# A nanobody against a DUF559 domain

The starting design was a 116-residue nanobody that lay against the helices and an exposed strand of a DUF559 domain-containing protein from *Lacibacter luteus*. Every structure and outcome described here was computed, and none was measured in a laboratory.

Target sequence: MFEGANPIVFELAKELRRNMTVAEQKLWSHLKQGIGGFKFRRQHPLKNYIADFYCHKLKFVIEADGGIHNKPEVKEYDAIREQNLNEWGYEVVRFTNEQIFKDEEKVIRRIADIIDELKNKR

Starting nanobody: EVKLVESGGGLVQPGGSLRLSCAASGSLSGFNFVGWYRQTPGKQRDLVADITSSGSTKYGDSVKGRFTISRDNTKNTVYLQMNSLKPEDTAVYYCYGLYYRRFLYWGQGTQVTVSS

Here is the predicted structure of the unmutated complex.
Amino acid sequence: MFEGANPIVFELAKELRRNMTVAEQKLWSHLKQGIGGFKFRRQHPLKNYIADFYCHKLKFVIEADGGIHNKPEVKEYDAIREQNLNEWGYEVVRFTNEQIFKDEEKVIRRIADIIDELKNKR
Amino acid sequence: EVKLVESGGGLVQPGGSLRLSCAASGSLSGFNFVGWYRQTPGKQRDLVADITSSGSTKYGDSVKGRFTISRDNTKNTVYLQMNSLKPEDTAVYYCYGLYYRRFLYWGQGTQVTVSS
Repeated sequence: MFEGANPIVFELAKELRRNMTVAEQKLWSHLKQGIGGFKFRRQHPLKNYIADFYCHKLKFVIEADGGIHNKPEVKEYDAIREQNLNEWGYEVVRFTNEQIFKDEEKVIRRIADIIDELKNKR
Repeated sequence: EVKLVESGGGLVQPGGSLRLSCAASGSLSGFNFVGWYRQTPGKQRDLVADITSSGSTKYGDSVKGRFTISRDNTKNTVYLQMNSLKPEDTAVYYCYGLYYRRFLYWGQGTQVTVSS
């Protein structure tokens, strides 16, 4: 009924950008300049979801998963959310906070590899 | 299954008061913030107020000083106390919330009518 109420969500997303997690800040430090000529937005609304990082040209979503996403209830919501995003044509990749802090170079290389795969399909 | 349900709307005279309630079917603690926006026919949606899980509040300029938002975690409910109501406050009021930083919910709305 109120799917058209989404314009308000952009103002809500501004609040999230002011309060990014440390893992999100670490990823953003690499993404804000773009990778391979592809720009990312942070805390971007996609229908009734907010994506941590989003590249519009590639329909590519990157997510930093903290410990709160280990709760069984949240895992179920995340699985449905990812299925819906995939059905809407988005590619989704998830990294844990541990991966981002401990294996940062591998995380960025993986993102670059996915970008290369996605741009070659276009 | 997470839902937000508004109640407390109605007809009131100018200068009157109403209290809106937004009840969460799940735990309110999972919401990063909950608030209200309002929709007047033919006009843009108007952000009214919201409150974070830590208690920080934000108000739209047109309601600041007249409306107060609060939350009761034991009842899983957010309240909007609306005082000194004006005809311009007539609208459908929708509760909305952000759940675990990624999931947006909003209710079906409650009508507030301020008229002589």

Residues are numbered sequentially along each chain, without an antibody numbering scheme. The binder's CDR3 loop supplied most of the interface. Its Arg102 and Leu104 made backbone hydrogen bonds with target Ile50 and Asn48, while its Arg101 and Arg102 side chains reached acidic groups. Binder Phe33, Tyr96, Leu98 and nearby framework residues covered the target helix bearing Ile8, Leu12 and Leu16. Each variant was compared with the parent, meaning the best design up to that point.

## The rim around target Ile68 and Tyr77

When Gly30→Leu was applied to the binder's CDR1, predicted binding went down. Glycine had made no steady contact, and leucine only grazed target Glu73. Meanwhile, binder Arg101 lost its hydrogen bond to the target's Asn19 backbone, so the new side chain seemed to offer too little in return.

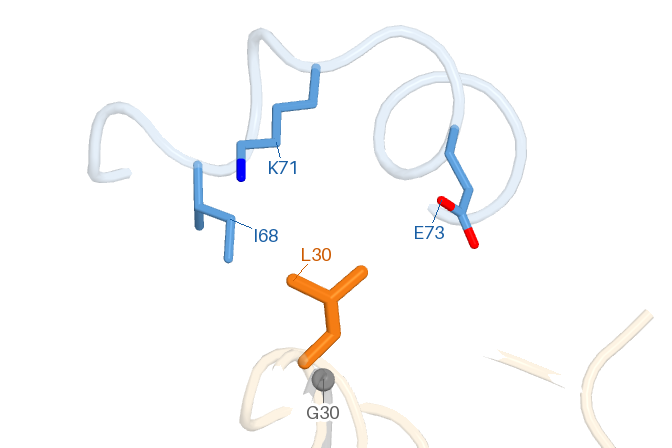
Gly30→Leu is shown near target Ile68, Lys71 and Glu73, with the old side chain gray, the new one orange and target residues blue. Dashes in these pictures mark polar contacts in a single prediction; the text counts only contacts that most of the models share.

Predicted affinity for the Gly30→Leu + Phe103→Glu variant went up. Leu30 now rested against target Ile68, Glu73 and Val74. In CDR3, Phe103 had touched target Tyr49, Tyr77, Asp78 and Arg81; glutamate stayed against both tyrosines, reached Asn48 and hydrogen-bonded to Tyr77. Since Leu30 alone had fared worse, Glu103 apparently made the difference, by itself or by helping the leucine settle. This variant became the parent.

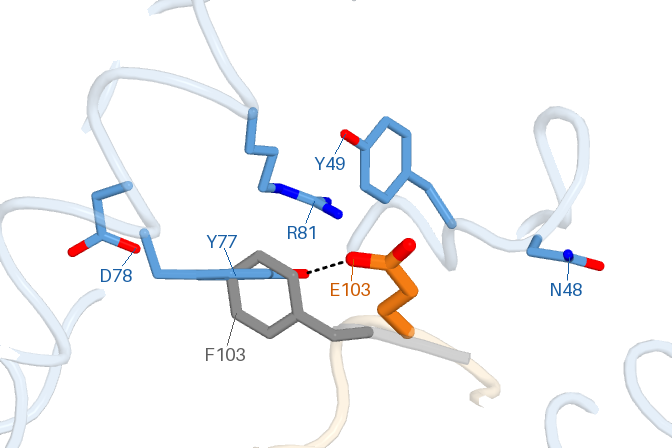
Phe103→Glu is shown with target Asn48, Tyr49, Tyr77, Asp78 and Arg81.

The modelled affinity of the Tyr100→Gly variant, set against the parent, came out ahead. The CDR3 tyrosine had contacted target Ile68, His69 and Val74, whereas glycine held no steady contact. That loss does not explain an improvement. Binder Leu47 and Tyr96 did regain contact with target Ile8 and Leu12, so a smaller, more flexible residue may have let the nanobody seat better. Gly100 was carried forward.

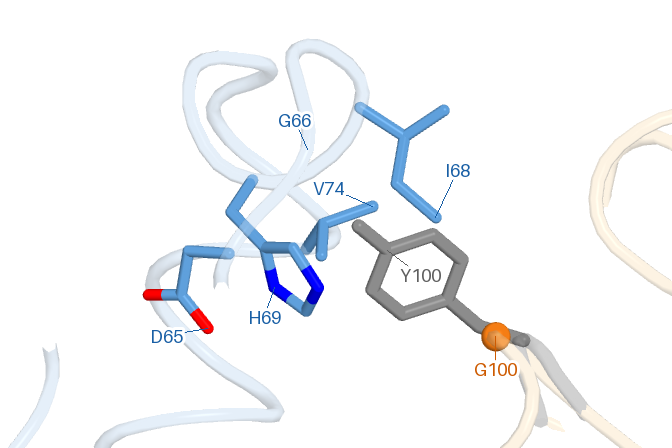
Tyr100→Gly is shown with target Ile68, His69 and Val74.

## The CDR3 loop and the Leu12 helix

Under the Tyr96→Trp + Arg102→Thr variant, predicted interaction with the target was strongly disfavoured. Tryptophan, at the base of CDR3, kept the contact with target Leu12 and added Ile8. Threonine preserved the backbone bond to Ile50 and hydrogen-bonded to Tyr77, but gave up arginine's salt bridges to target Asp52, Glu63 and Asp65. Leaving that acidic pocket without a partner was a plausible cost, although the two replacements were not separated.

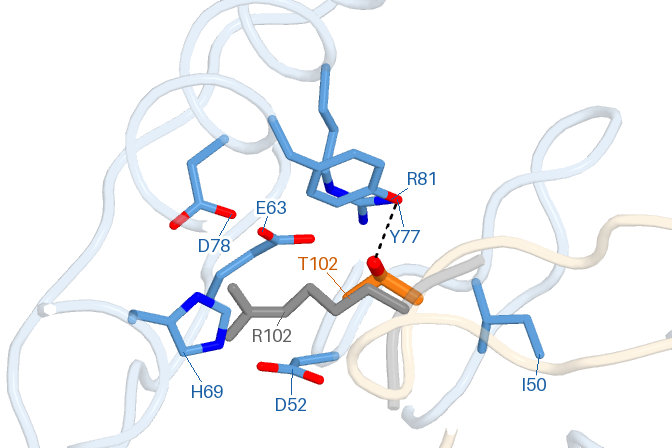
Arg102→Thr is shown with target Ile50, Asp52, Glu63, Tyr77 and Arg81.

With Arg101→Tyr + Leu104→Asn applied, computed binding fell sharply. The variant could not be placed reliably on the target, so its contacts offered no explanation. In the parent, Arg101 had formed a salt bridge with target Glu24, and Leu104 had lain against Ile8, Val9 and Leu12. Losing either the charge or the nonpolar surface could have mattered.

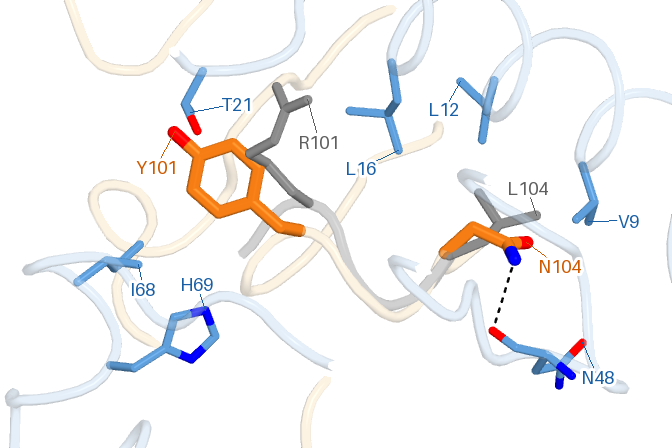
Arg101→Tyr + Leu104→Asn is shown with target Val9, Leu12, Leu16, Thr21 and Asn48.

Predicted affinity for the Phe33→Ile variant rose. In the parent, this CDR1 residue had touched only target Leu12; isoleucine touched both Leu12 and Glu15. The compact, branched side chain may have fitted the helix better than a flat ring, though the change in contacts was modest. Ile33 joined the parent.

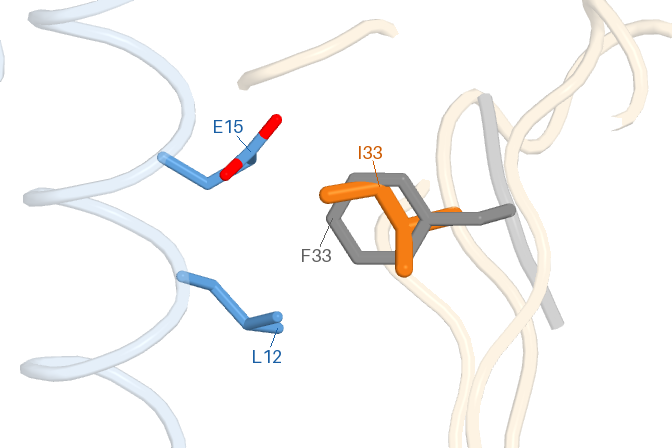
Phe33→Ile is shown with target Leu12 and Glu15.

Against this parent, the expected affinity of the Tyr96→Asp + Arg101→Gln variant came out far behind. Aspartate lost tyrosine's contact with target Ile8 and set a charge beside Leu12. Arg101 had lain along target Leu16 and Thr21, bonded to the Asn19 backbone and paired with Glu24; the shorter, neutral glutamine only brushed Thr21, Glu24 and Ile50. Either change could have accounted for the decline.

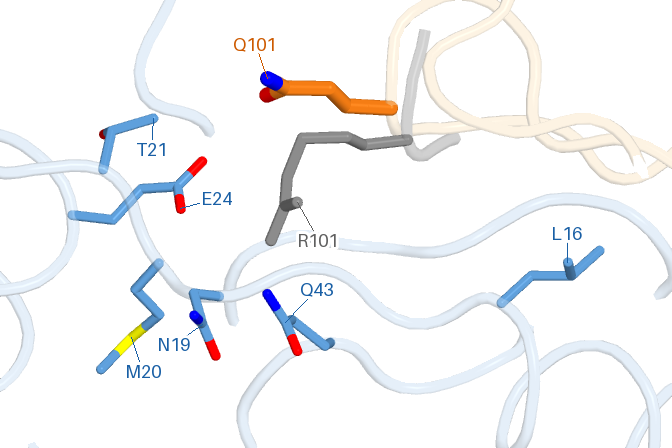
Arg101→Gln is shown with target Leu16, Asn19, Thr21 and Glu24.

## The acidic pocket

Under the Arg102→Phe + Leu104→Asp variant, modelled interaction was heavily disfavoured. No dependable binding geometry emerged. Phenylalanine could not reproduce arginine's salt bridges, and aspartate would have brought a charge to the site where leucine had met target Ile8 and Val9, but these remained chemical inferences.

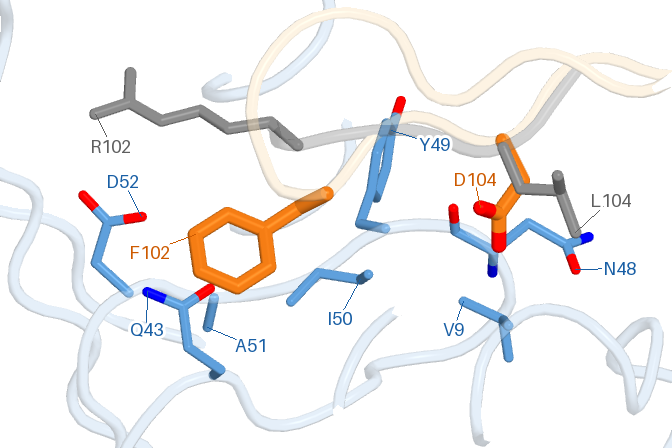
Arg102→Phe + Leu104→Asp, laid onto the parent's pose, is shown with target Val9, Asn48, Ile50 and Asp52.

When Arg102→Phe was applied alone, predicted binding again dropped steeply. The ring lay among target Tyr49, His69, Tyr77, Asp78 and Arg81, without arginine's salt bridges or its backbone bond to Ile50. The nanobody shifted, and binder Arg101 took over the bonds to Ile50 and Asp52. Aromatic contact apparently could not substitute for polar bonding here. This replacement sufficed for a large loss, leaving the role of Asp104 in the preceding variant unknown.

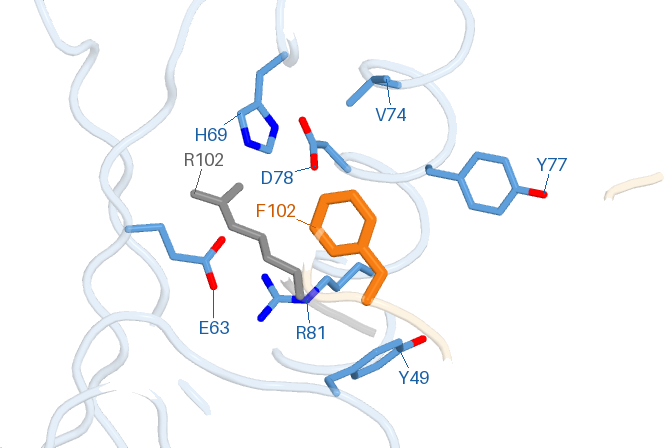
Arg102→Phe is shown with target Tyr49, His69, Tyr77, Asp78 and Arg81.

Computed affinity for the Arg102→Asp variant went far down. Of arginine's network, only a contact with target Arg81 remained, and even the backbone bond to Ile50 disappeared. A carboxylate cannot normally donate hydrogen bonds, and this one was probably repelled by target Asp52 and Glu63.

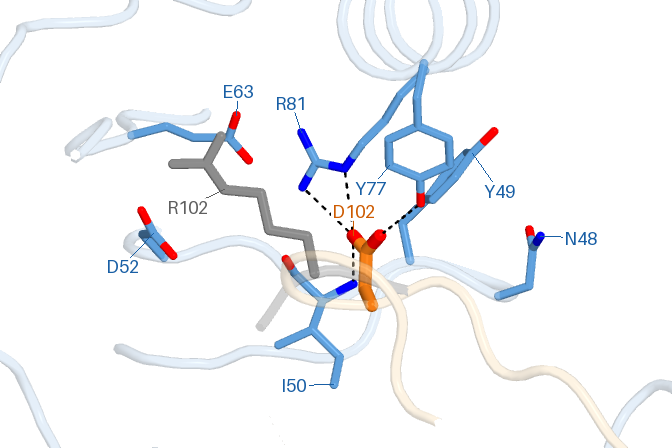
Arg102→Asp is shown with target Ile50, Asp52, Glu63 and Arg81.

## The hydrophobic face and its Glu24 border

The predicted affinity of the Tyr96→Leu + Arg101→Lys variant trailed the parent's by a wide margin. Leucine made only glancing contact with target Ile8 and Leu12, where tyrosine had sat. Lysine kept the positive charge but scarcely reached target Glu24 and lost the bond to Asn19. Arginine's longer reach and broad hydrogen-bonding head may have mattered, but so may the ring at position 96.

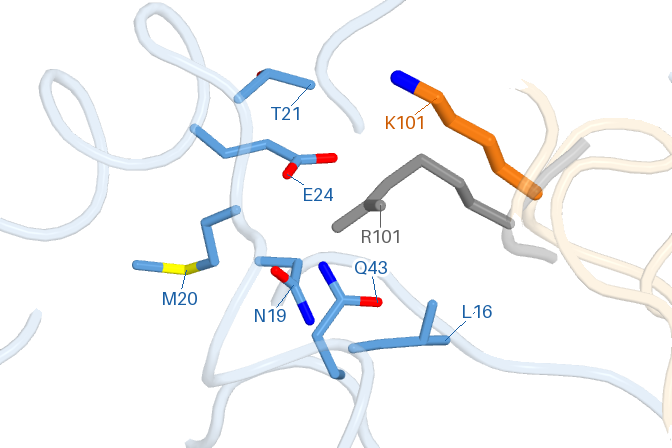
Arg101→Lys is shown with target Leu16, Asn19, Thr21 and Glu24.

Under the Ile33→Phe + Leu104→Phe variant, expected interaction was strongly disfavoured. Phe33, which reversed an earlier gain, lost target Glu15 and only skimmed Leu12 and Leu16. Phe104 kept the backbone bond to Asn48 and the contact with Val9, but exchanged Asn6 and Ile8 for Leu12 and Ile50. Binder Tyr96 and Leu98 lost contacts with the same helix, suggesting that one or both rings crowded their neighbours.

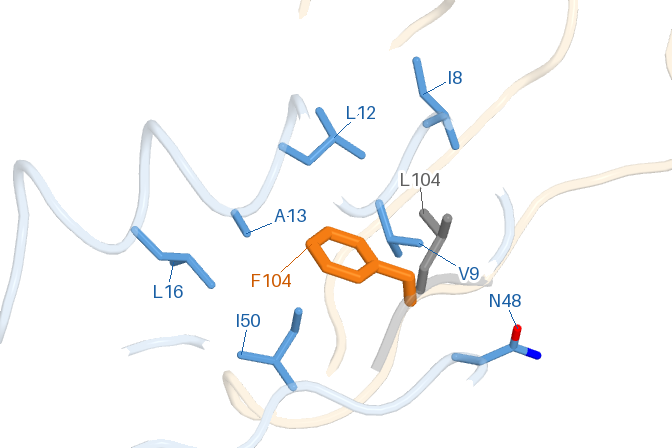
Leu104→Phe is shown with target Ile8, Val9, Leu12, Asn48 and Ile50.

With Leu98→Asn applied to CDR3, modelled binding fell a long way. Leucine had nestled among target Leu12, Leu16 and Ile50, while asparagine lost the first and hardly met the others. The residues are similar in size, so the likely cause was a polar amide facing side chains that offered it no hydrogen bonds.

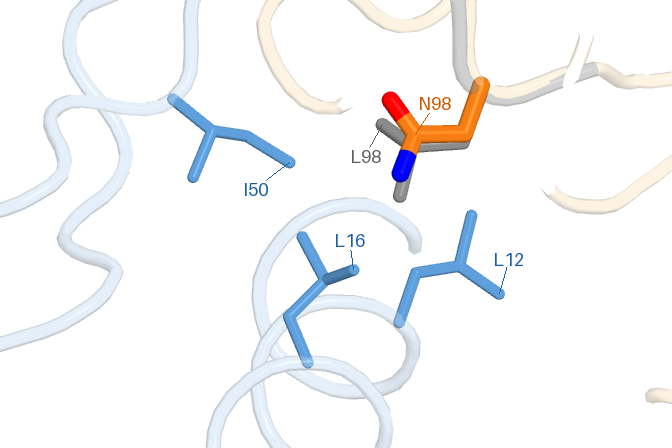
Leu98→Asn is shown with target Leu12, Leu16 and Ile50.

## The Ile50 strand and the charged rim

Predicted affinity for the Arg102→Asn + Leu104→Val variant went up. Asparagine surrendered the salt bridges but kept the backbone pairing with target Ile50, and its side chain hydrogen-bonded to that residue's backbone and to Asp52. It also removed a positive charge from beside target Arg81 and Arg94. A short amide could thus serve the pocket in a way that threonine, phenylalanine and aspartate had not.

Valine, a residue well suited to strands, kept the backbone bond to target Asn48 and touched Val9, Leu12 and Ile50. Phe104 had made the same contacts, so these alone did not explain the gain. Binder Glu1 and Val2 also engaged target Tyr77. Neither replacement could be credited separately, and both passed into the parent.

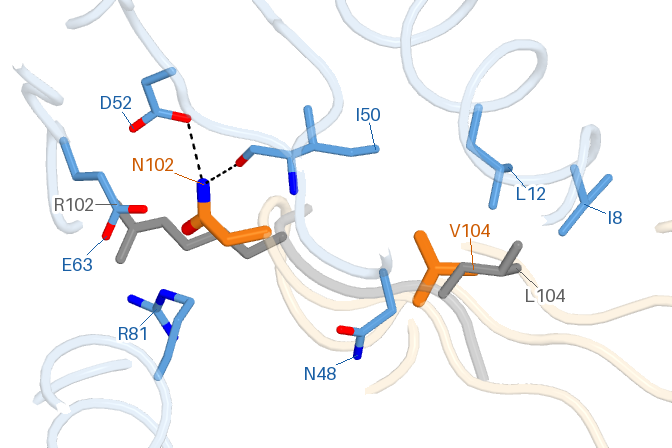
Arg102→Asn + Leu104→Val is shown with target Leu12, Asn48, Ile50, Asp52 and Arg81.

The computed affinity of the Glu103→Leu variant came out behind the parent's. Glutamate had by now formed a salt bridge with target Arg81, despite lying near Asp78. Leucine touched only Asn48 and Tyr49, and binder Asn102 lost its side-chain hydrogen bonds. Together with the earlier result for phenylalanine, this suggested that the position suited a polar, acidic group better than a hydrophobic one.

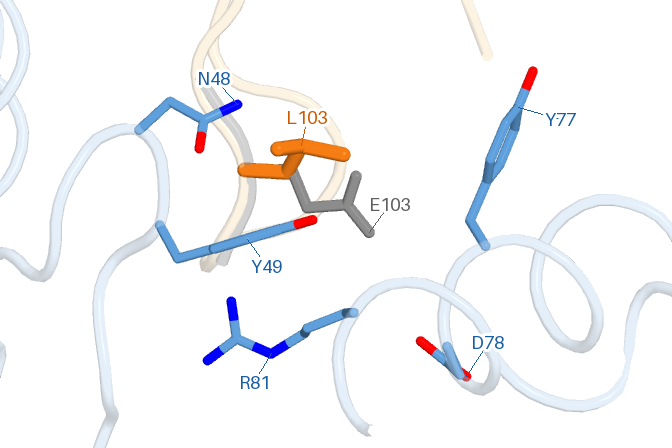
Glu103→Leu is shown with target Asn48, Tyr49, Asp78 and Arg81.

Under the Leu30→Arg variant, predicted interaction was essentially unaffected. Leucine's contacts with target Ile68 and Lys71 gave way to a salt bridge with Glu73, which brought the new charge close to Lys71. The gains and losses appeared to cancel, and the parent kept Leu30.

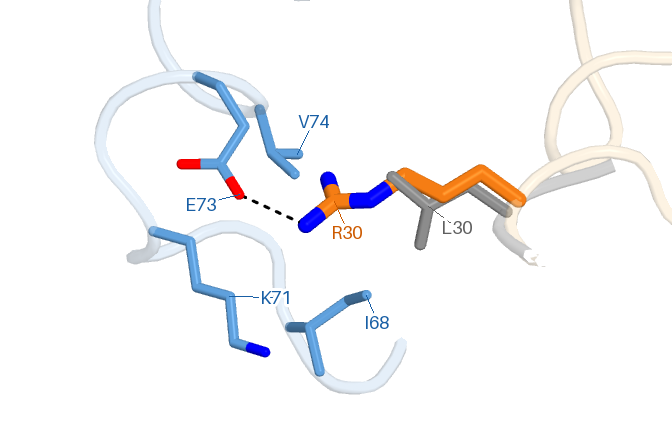
Leu30→Arg is shown with target Ile68, Lys71 and Glu73.

## What the target asks of a binder

The best design carried Gly30→Leu + Phe33→Ile + Tyr100→Gly + Arg102→Asn + Phe103→Glu + Leu104→Val. It was predicted to bind far better than the starting nanobody, with a confidently modelled interface.

Final nanobody: EVKLVESGGGLVQPGGSLRLSCAASGSLSLFNIVGWYRQTPGKQRDLVADITSSGSTKYGDSVKGRFTISRDNTKNTVYLQMNSLKPEDTAVYYCYGLYGRNEVYWGQGTQVTVSS

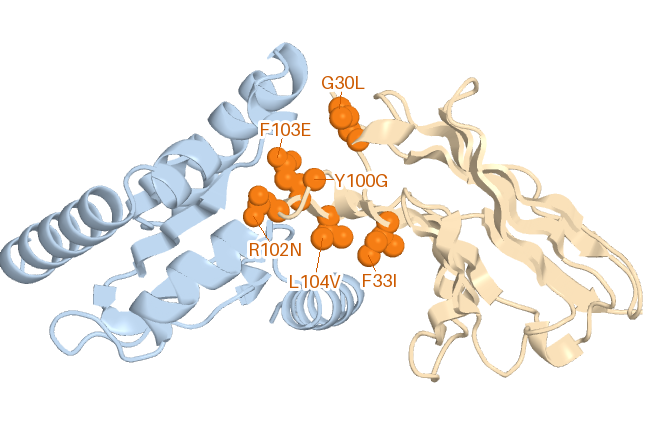
The whole final complex is shown with the target pale blue, the binder pale orange and side chains that differ from the start as orange spheres.

The predictions favoured nonpolar cover for target Ile8, Val9, Leu12, Leu16 and Ile50, supplied by binder Ile33, Tyr96, Leu98 and Val104. They also favoured backbone pairing of binder positions 102 and 104 with target Ile50 and Asn48. The preferred polar partners were a hydrogen-bond donor at 102 that reached target Asp52, glutamate at 103 beside Arg81, and arginine at 101 facing Glu24 and Asn19. Glycine did better than tyrosine at 100, and position 30 accepted either leucine or arginine.

The clearest things to avoid were a polar amide at 98 and an aromatic or acidic residue at 102; a hydrophobic residue at 103 and a ring at 33 were also disfavoured. Positions 96, 101 and 104 were only ever changed in pairs, so the preference for tyrosine, arginine and a compact aliphatic residue there remained less certain.